# Single changes to an antibody Fv against an Actinomycetes Nudix hydrolase domain-containing protein

Target, a Nudix hydrolase domain-containing protein: MEPVLEFTDYDTRLGAYAVVVRDGHVLLALWDEPEVPILMWSLPGGGVELDETPAEGAIREVREETGYDVELTGLLGVETFVMAPEKRFERVGDRPQKNVQVVYEATVTGGELTHELGGSTSEARWIPLAEVPALDRIGLIRKFIG

Starting Fv, numbered sequentially along each chain: VH: EVQLQQSGPELVKPGASVKMSCKASGYTFTDFYMHWVKQKPGQGLEWIGYIDPDDGYTKYNEKFKGKATLTSDKSSSTAYMELSSLTSEDSAVYYCARGTPMGYWGQGTLVTVSA VL: DIVMTQSPATLSVTPGDRVSLSCRASQSVSFFVHWYRQKSHESPRLLIKYASRLHSGIPSRFSGSGSGSDFTLSINSVEPEDVGVYYCQNTFAGHSTFGSGTKLEIK

Folding the sequences together gives this model.
């Protein structure tokens, strides 16, 4: 019988993400990391910093990754997964990581789409909703969009 | 690090079936679509279809419906393609390729249909 | 089906030349076009993804441009190892079509 881990026996990473839909398109970010190796579509978002709420983190990450200012219009859900110790980069301790992903719905209130062309590891684009099932994409996209 | 190892060449009779494999390593098998591509000798590339290894969903080029059947096995990280009712038109190299777009390709499986 | 028309069918060049390969879709495919090179007796290799994004490990002499229905692969200074057949591919609407290819040869 394997022991049940106490919350002090694993690390937790809190991420916040946004689903932004406009004119039949969803705002996605390309995750292009050849050394991992990953090439797949992701939601704009990322780690929530110590001094911000998940809502603030989602808005900040959308601005950083896409150039848009957004207003959050709802909470779509919270998802979790456990990253085994052997799949982590070196960290404090050699422990599993519980990833907590807070997903918001949002609308654009300002800014303009910015992205690098020709070789960036990050690129944001508007994707027709009908195209989403054909993409290699993270599980959050599958869960909340399709 | 990513590797797609395809099964060896096949010599088969007209009317038979053949099932080939594509074993994946170096990544999480269920995270990416697996595509299959046909290339006849001296000719171009022809997309057959893809399988989503996560849930088994398949999409086929209409030309290959009824000819090709795509499956996968999560536990062995292996994708399969079966070709049925073989004719000389099915003689080709068949590739598996990971992802959309196809960043990683297998070495190809040569199928020769000979009476 | 969306037809991807490549031109020219064959291109004979001298090392150092700047070349452009054309790929036209029969209807708009937005930016869902990718480019591959296949050397003799090898598997295809991805060069350009999503019209203009250089794939990791591909030399910077390769570039891609276009959107909608007209796409171009450019090599700003051809090298001898660039010999091969170049294919464009559309992946719009979950269906894939390859062009017929452009063969690049060294004179």
């Amino acid at each position: 019988m394997e022991p049940v881990l106490e919350f002090t026996d694993y690390d937790t990473r809190l991420g916040a993400y946004a689903v932004v839909v406009r004119d039949g398109h969803v705002l996605l970010a390309l995750w292009d990391e050849p050394e991992v190796p990953i090439l797949m579509w992701s939601l704009p978002g990322g780690g929530v910093e110590l001094d911000e709420t998940p809502a603030e983190g989602a808005i900040r990450e959308v601005r950083e990754e896409t150039g848009y200012d957004v207003e959050l219009t709802g909470l779509l859900g919270v998802e979790t997964f456990v990253m085994a110790p052997e799949k982590r980069f070196e960290r404090v301790g050699d422990r599993p990581q519980k990833n907590v992903q807070v997903v918001y719905e949002a609308t654009v209130t300002g800014g303009e789409l910015t992205h690098e062309l020709g070789g960036s590891t990050s690129e944001a684009r508007w994707i027709p909703l009908a195209e989403v099932p054909a993409l290699d994409r993270i599980g959050l996209i599958r869960k909340f969009i399709g | 690090e990513v590797q797609l190892q395809q099964s060896g060449p096949e010599l088969v009779k007209p009317g038979a079936s053949v099932k080939m494999s594509c074993k994946a390593s170096g990544y999480t098998f269920t995270d990416f679509y697996m595509h299959w591509v046909k290339q006849k000798p001296g000719q171009g590339l022809e997309w057959i279809g893809y399988i989503d290894p996560d849930d088994g969903y398949t999409k086929y080029n209409e030309k290959f419906k009824g000819k090709a059947t795509l499956t996968s096995d999560k536990s062995s990280s292996t994708a399969y393609m079966e070709l049925s009712s073989l004719t000389s038109e099915d003689s080709a190299v068949y590739y598996c390729a990971r992802g959309t777009p196809m960043g990683y390709w297998g070495q190809g499986t040569l199928v020769t249909v000979s009476a | 089906d969306i037809v991807m028309t490549q031109s020219p069918a064959t291109l004979s060049v001298t090392p150092g030349d700047r070349v452009s390969l054309s790929c036209r879709a029969s209807q708009s495919v937005s930016f869902f076009v990718h480019w591959y090179r296949q050397k003799s007796h090898e598997s295809p290799r991805l060069l350009i993804k999503y019209a203009s994004r250089l794939h990791s490990g591909i030399p910077s002499r390769f570039s891609g441009s276009g959107s909608g229905s007209d796409f171009t692969l450019s090599i700003n200074s051809v090298e001898p190892e660039d010999v091969g057949v170049y294919y464009c591919q559309n992946t719009f609407a979950g269906h894939s079509t390859f062009g017929s290819g452009t063969k690049l040869e060294i004179k």

All structures and outcomes here were computed by a predictive model rather than measured in an assay.

## VH P101N

VH P101, in CDR-H3, rested against target L39. Changing it to asparagine was predicted to make the Fv bind far less strongly. The model could not place this design reliably, so its contacts were unknown. Losing a rigid, nonpolar ring beside a leucine may have cost both loop shape and packing.

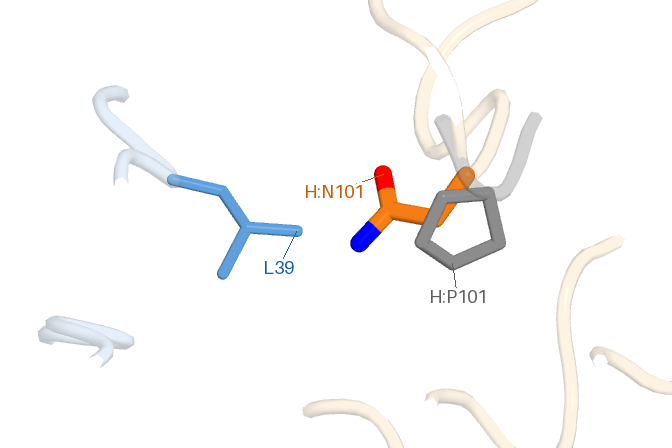
VH P101N beside target L39, with the old side chain in gray, the new one in orange and target residues in blue. The close-ups each come from a single predicted structure, whose polar contacts are dashed; the text follows the consensus of the predictions, so the two can differ.

## VL F32L

VL F32, in CDR-L1, lay against target E131. The model suggested that leucine left affinity much lower than before. Again no trustworthy complex emerged. Leucine is also hydrophobic, so the size or flat shape of the phenyl ring may have mattered.

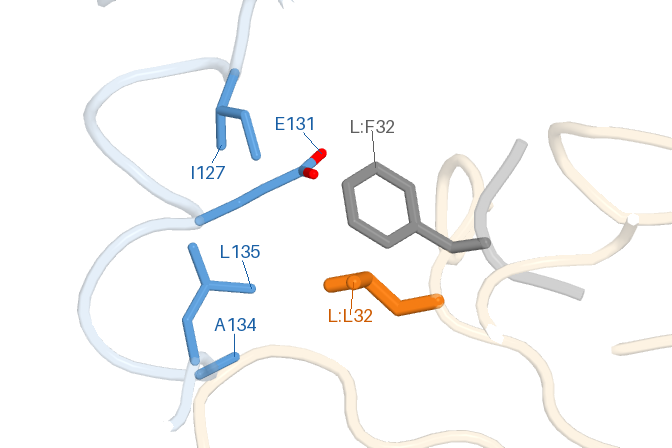
VL F32L with target I127, E131, A134 and L135.

## VH F32Y

VH F32, in CDR-H1, contacted target I38, M40 and D136. For tyrosine, the model expected binding to rise, and this design became the incumbent. Y32 gave up I38, stayed against M40 and D136, and hydrogen-bonded to the backbone of target L39. The added hydroxyl probably helped by reaching a backbone partner while the ring kept most of its packing.

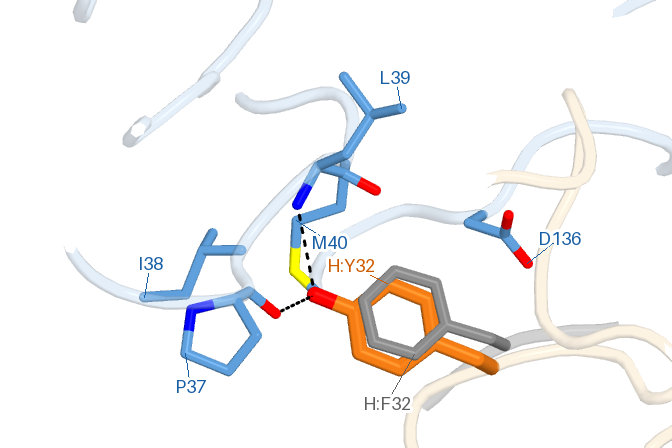
VH F32Y with target P37, I38, L39, M40 and D136.

## VL F32H

In the new incumbent, VL F32 sat against target I127, P128 and E131. For histidine, predicted binding was far lower. H32 hydrogen-bonded to E131 but lacked the old packing, and the backbone hydrogen bond from VL A93 to E131 disappeared, as did the contact of VL R53 with target L30. VH D54 gained a salt bridge to target R142, and VL F31 reached target W41, without rescuing the design. A smaller, polar ring seemed a poor substitute for phenylalanine.

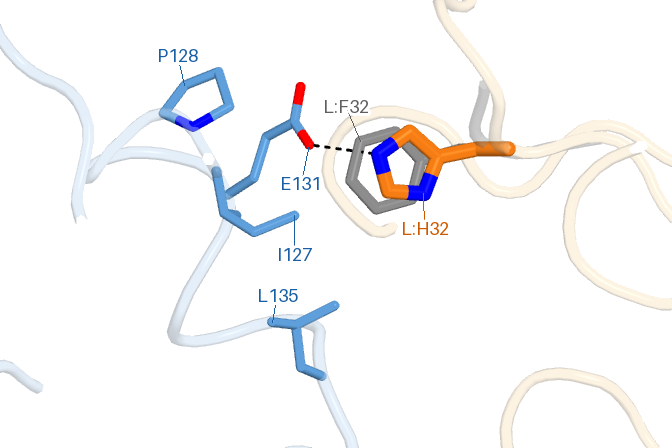
VL F32H with target I127, P128, E131 and L135.

## VH Y33K

VH Y33, in CDR-H1, touched target A134 and hydrogen-bonded to R137 and the P133 backbone, while its own backbone bonded to D136. Following the change to lysine, the target was predicted to be bound better, and this design became the incumbent, carrying VH F32Y with it.

K33 kept the P133, A134 and D136 interactions, lost the bond to R137 and added one to the backbone of target L135. Its amine likely suited the backbone carbonyls where the target's helix gave way to a loop. It also brought positive charge near target R137 and R142, but new salt bridges from VH D52 to R137 and VH D54 to R142 may have offset that. VL F32 loosened its contact with target I127.

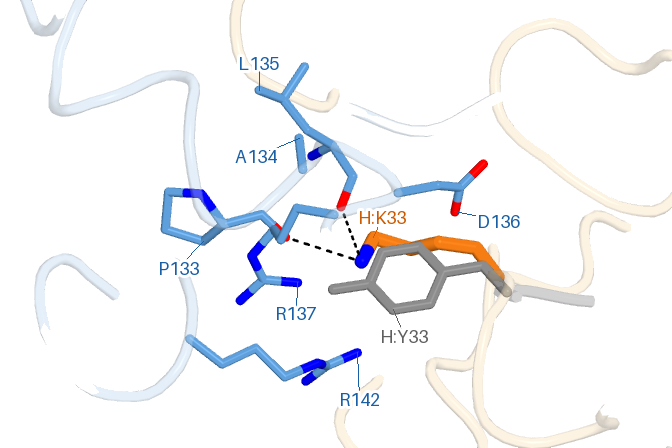
VH Y33K with target P133, A134, L135, D136, R137 and R142.

## VL F32R

VL F32 now only grazed target I127, E131 and L135. The arginine variant's predicted binding was far weaker than the incumbent's. R32 formed a salt bridge with E131, but VL F31 left I127 and VL A93 again lost its bond to E131. With leucine and histidine also faring badly, the phenyl ring may have served to hold its neighbors in place, a role its light contacts did not reveal.

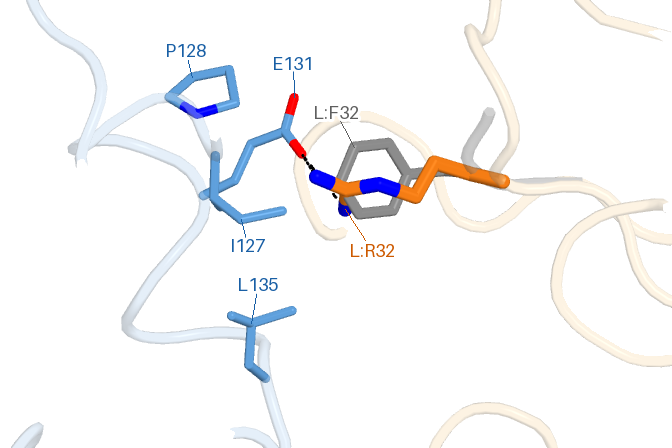
VL F32R with target I127, P128, E131 and L135.

## VL Y50F

VL Y50, in CDR-L2, leaned on target L30 and W41 and hydrogen-bonded to W41. With phenylalanine there, the Fv was predicted to bind about as strongly, and the incumbent stayed. F50 kept the packing without the hydrogen bond, and the salt bridge from VH D52 to target R137 lapsed. The ring appeared to matter more than its hydroxyl.

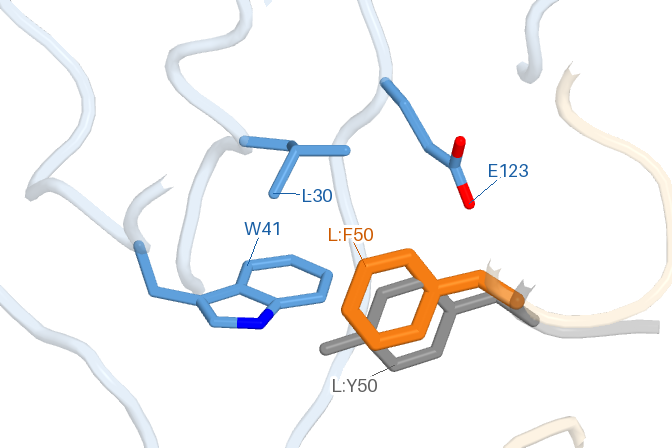
VL Y50F with target L30, W41 and E123.

## VH G99R

VH G99, in CDR-H3, just brushed target D136. The model suggested that arginine left affinity far lower than before. R99 pressed against target L39 and D136 and hydrogen-bonded to the L39 backbone. However, VH Y32 and VH R98 lost the incumbent's hydrogen bonds to the target P37 backbone, and VH D52 lost its bridge to R137. The long side chain probably crowded a spot that glycine had left open.

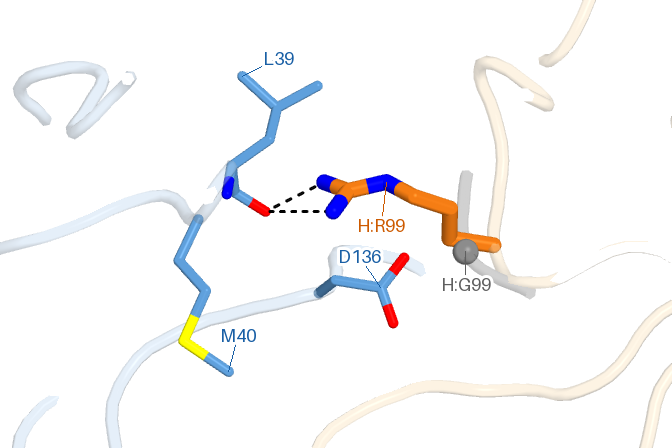
VH G99R with target L39, M40 and D136.

## VL H55N

VL H55, in CDR-L2, had no consistent contact with the target. For asparagine, the model expected binding to hold, so the change was not kept. N55 found no partner either, which probably explained the indifference.

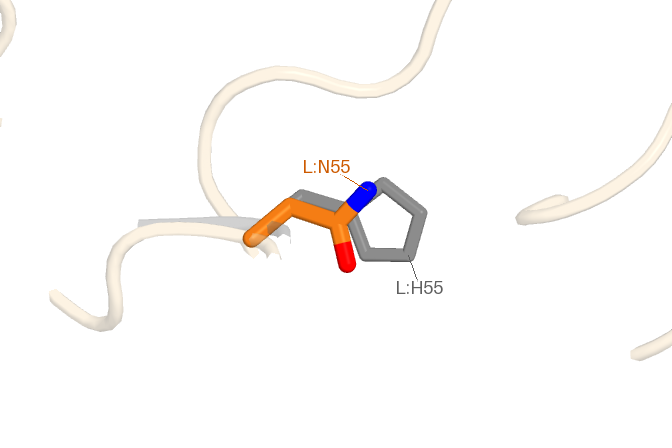
VL H55N, with no target residue near enough to be drawn.

## VH G56D

VH G56, in CDR-H2, made no lasting contact with the target. For aspartate, predicted binding was roughly steady, and the incumbent stood. D56 also stayed clear of the target, although VH Y32 gained packing against target L39. The added charge was apparently too remote to matter.

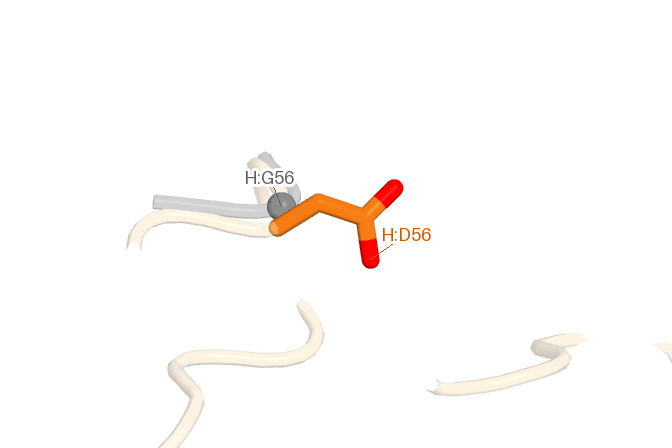
VH G56D, with no target residue within drawing range.

## VL S96N

VL S96, in CDR-L3, did not regularly touch the target. Following the change to asparagine, the target was predicted to be bound about as well as by the incumbent, which was retained. N96 likewise stayed out of contact, so this polar exchange seemed to alter little.

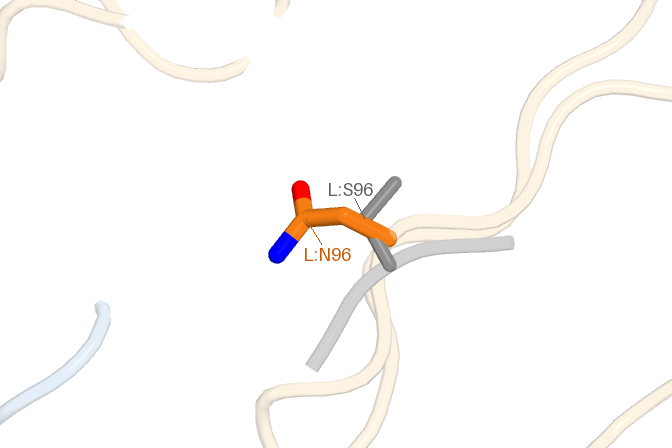
VL S96N, with no target residue close enough to show.

## VH Y50K

VH Y50, in CDR-H2, lightly touched target P133 and A134. The lysine variant's predicted binding was weaker than the incumbent's. K50 only skimmed A134, and VH D52 lost its bridge to target R137, while the VL Y50 backbone gained a hydrogen bond to target R125. These contacts did not clearly explain the drop. Another positive charge near VH K33 and the target's arginines may have been unfavorable.

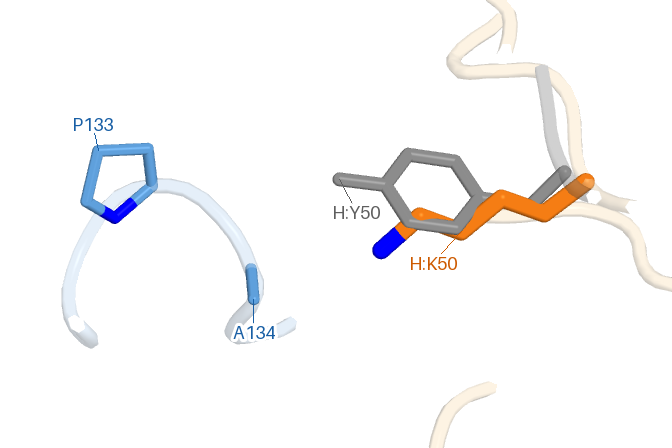
VH Y50K with target P133 and A134.

## VL T91S

VL T91, in CDR-L3, made marginal contact with target E131. With serine there, the Fv was predicted to bind about as strongly, and the change was set aside. S91 no longer reached the target consistently, suggesting that the faint contact had contributed little.

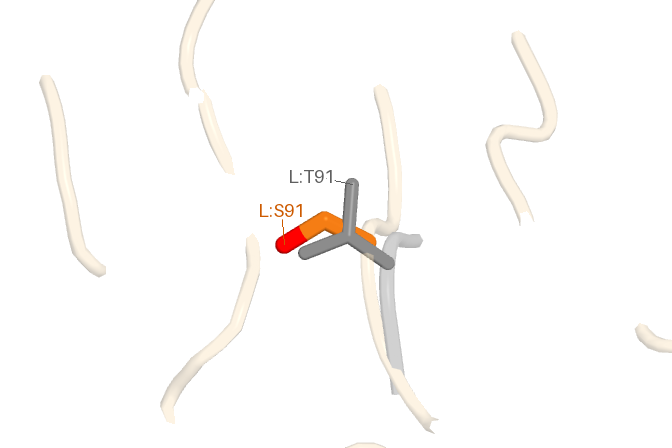
VL T91S, with no target residue near enough to appear.

## VL R53N

VL R53, in CDR-L2, lay against target L30 and D32 and formed salt bridges with D32 and E123. The model suggested that asparagine left affinity lower than before. N53 had no stable contact, and the Fv shifted on the target. VH Y32 lost its bond to target P37, VH D52 its bridge to R137, and VL F31 its contact with W41. A short, neutral side chain probably could not anchor this acidic patch.

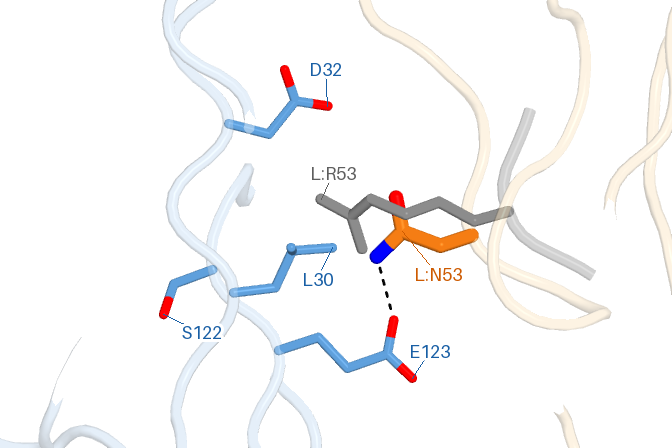
VL R53N with target L30, D32, S122 and E123.

## VL F92T

VL F92, in CDR-L3, only glanced off target E131. For threonine, the model expected binding to hold, leaving the incumbent in place. T92 touched E131 just as lightly. Unlike the ring at VL 32, this one seemed dispensable.

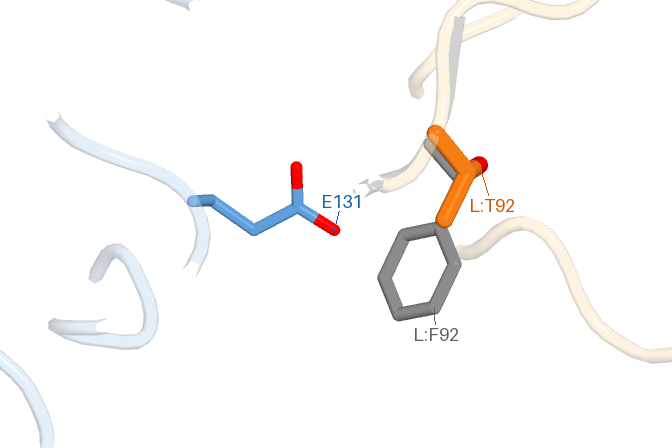
VL F92T with target E131.

## VH T100S

VH T100, in CDR-H3, hydrogen-bonded through its backbone to target D136. For serine, predicted binding was about steady, and the change was not adopted. S100 kept that bond, while VH Y32 gained packing on target L39 and VH D52 lost its bridge to R137. A bond made by the backbone presumably had no need of threonine's methyl group.

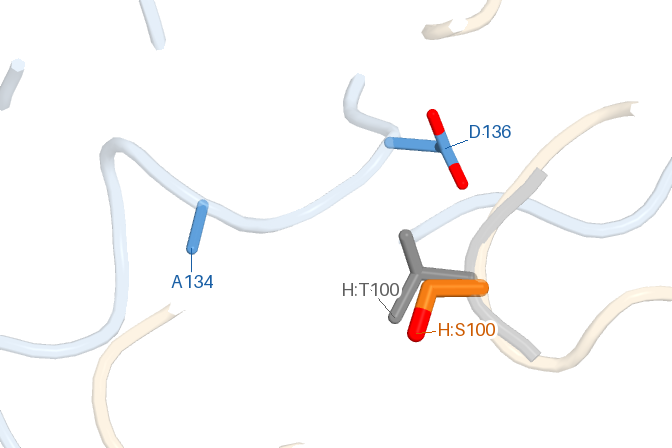
VH T100S with target A134 and D136.

## The resulting design

The best design carried VH F32Y and VH Y33K. It was predicted to bind far better than the starting Fv, with a confidently modelled interface.

Its sequence: VH: EVQLQQSGPELVKPGASVKMSCKASGYTFTDYKMHWVKQKPGQGLEWIGYIDPDDGYTKYNEKFKGKATLTSDKSSSTAYMELSSLTSEDSAVYYCARGTPMGYWGQGTLVTVSA VL: DIVMTQSPATLSVTPGDRVSLSCRASQSVSFFVHWYRQKSHESPRLLIKYASRLHSGIPSRFSGSGSGSDFTLSINSVEPEDVGVYYCQNTFAGHSTFGSGTKLEIK

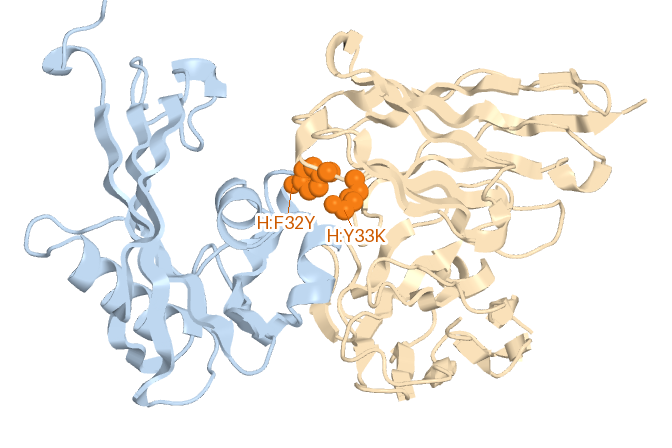
The whole final complex, with the target in pale blue, the Fv in pale orange and the side chains that differ from the start as orange spheres.

## What this target wanted from a binder

The predictions favored CDR-H1 side chains that could hydrogen-bond to the target's backbone: tyrosine at VH 32 for P37 and L39, and lysine at VH 33 for P133 and L135. Nearby, VH D52 and D54 paired with the target's arginines, although the bridge to R137 could lapse without a predicted penalty. In CDR-H3, the model preferred glycine at VH 99 and proline at VH 101, while either threonine or serine at VH 100 preserved the backbone bond to target D136.

On VL, the predictions favored a long, positive side chain at 53 for target D32 and E123, an aromatic ring at 50 against target L30 and W41, and phenylalanine at 32 near target E131. The changes tried at VL 55, 91, 92 and 96 and at VH 56 made little predicted difference.

The model argued against a bulky side chain at VH 99, lysine at VH 50, a short neutral residue at VL 53, and giving up VH P101 or VL F32. A new hydrogen bond or salt bridge did not improve predicted binding when it came at the expense of the contacts around it.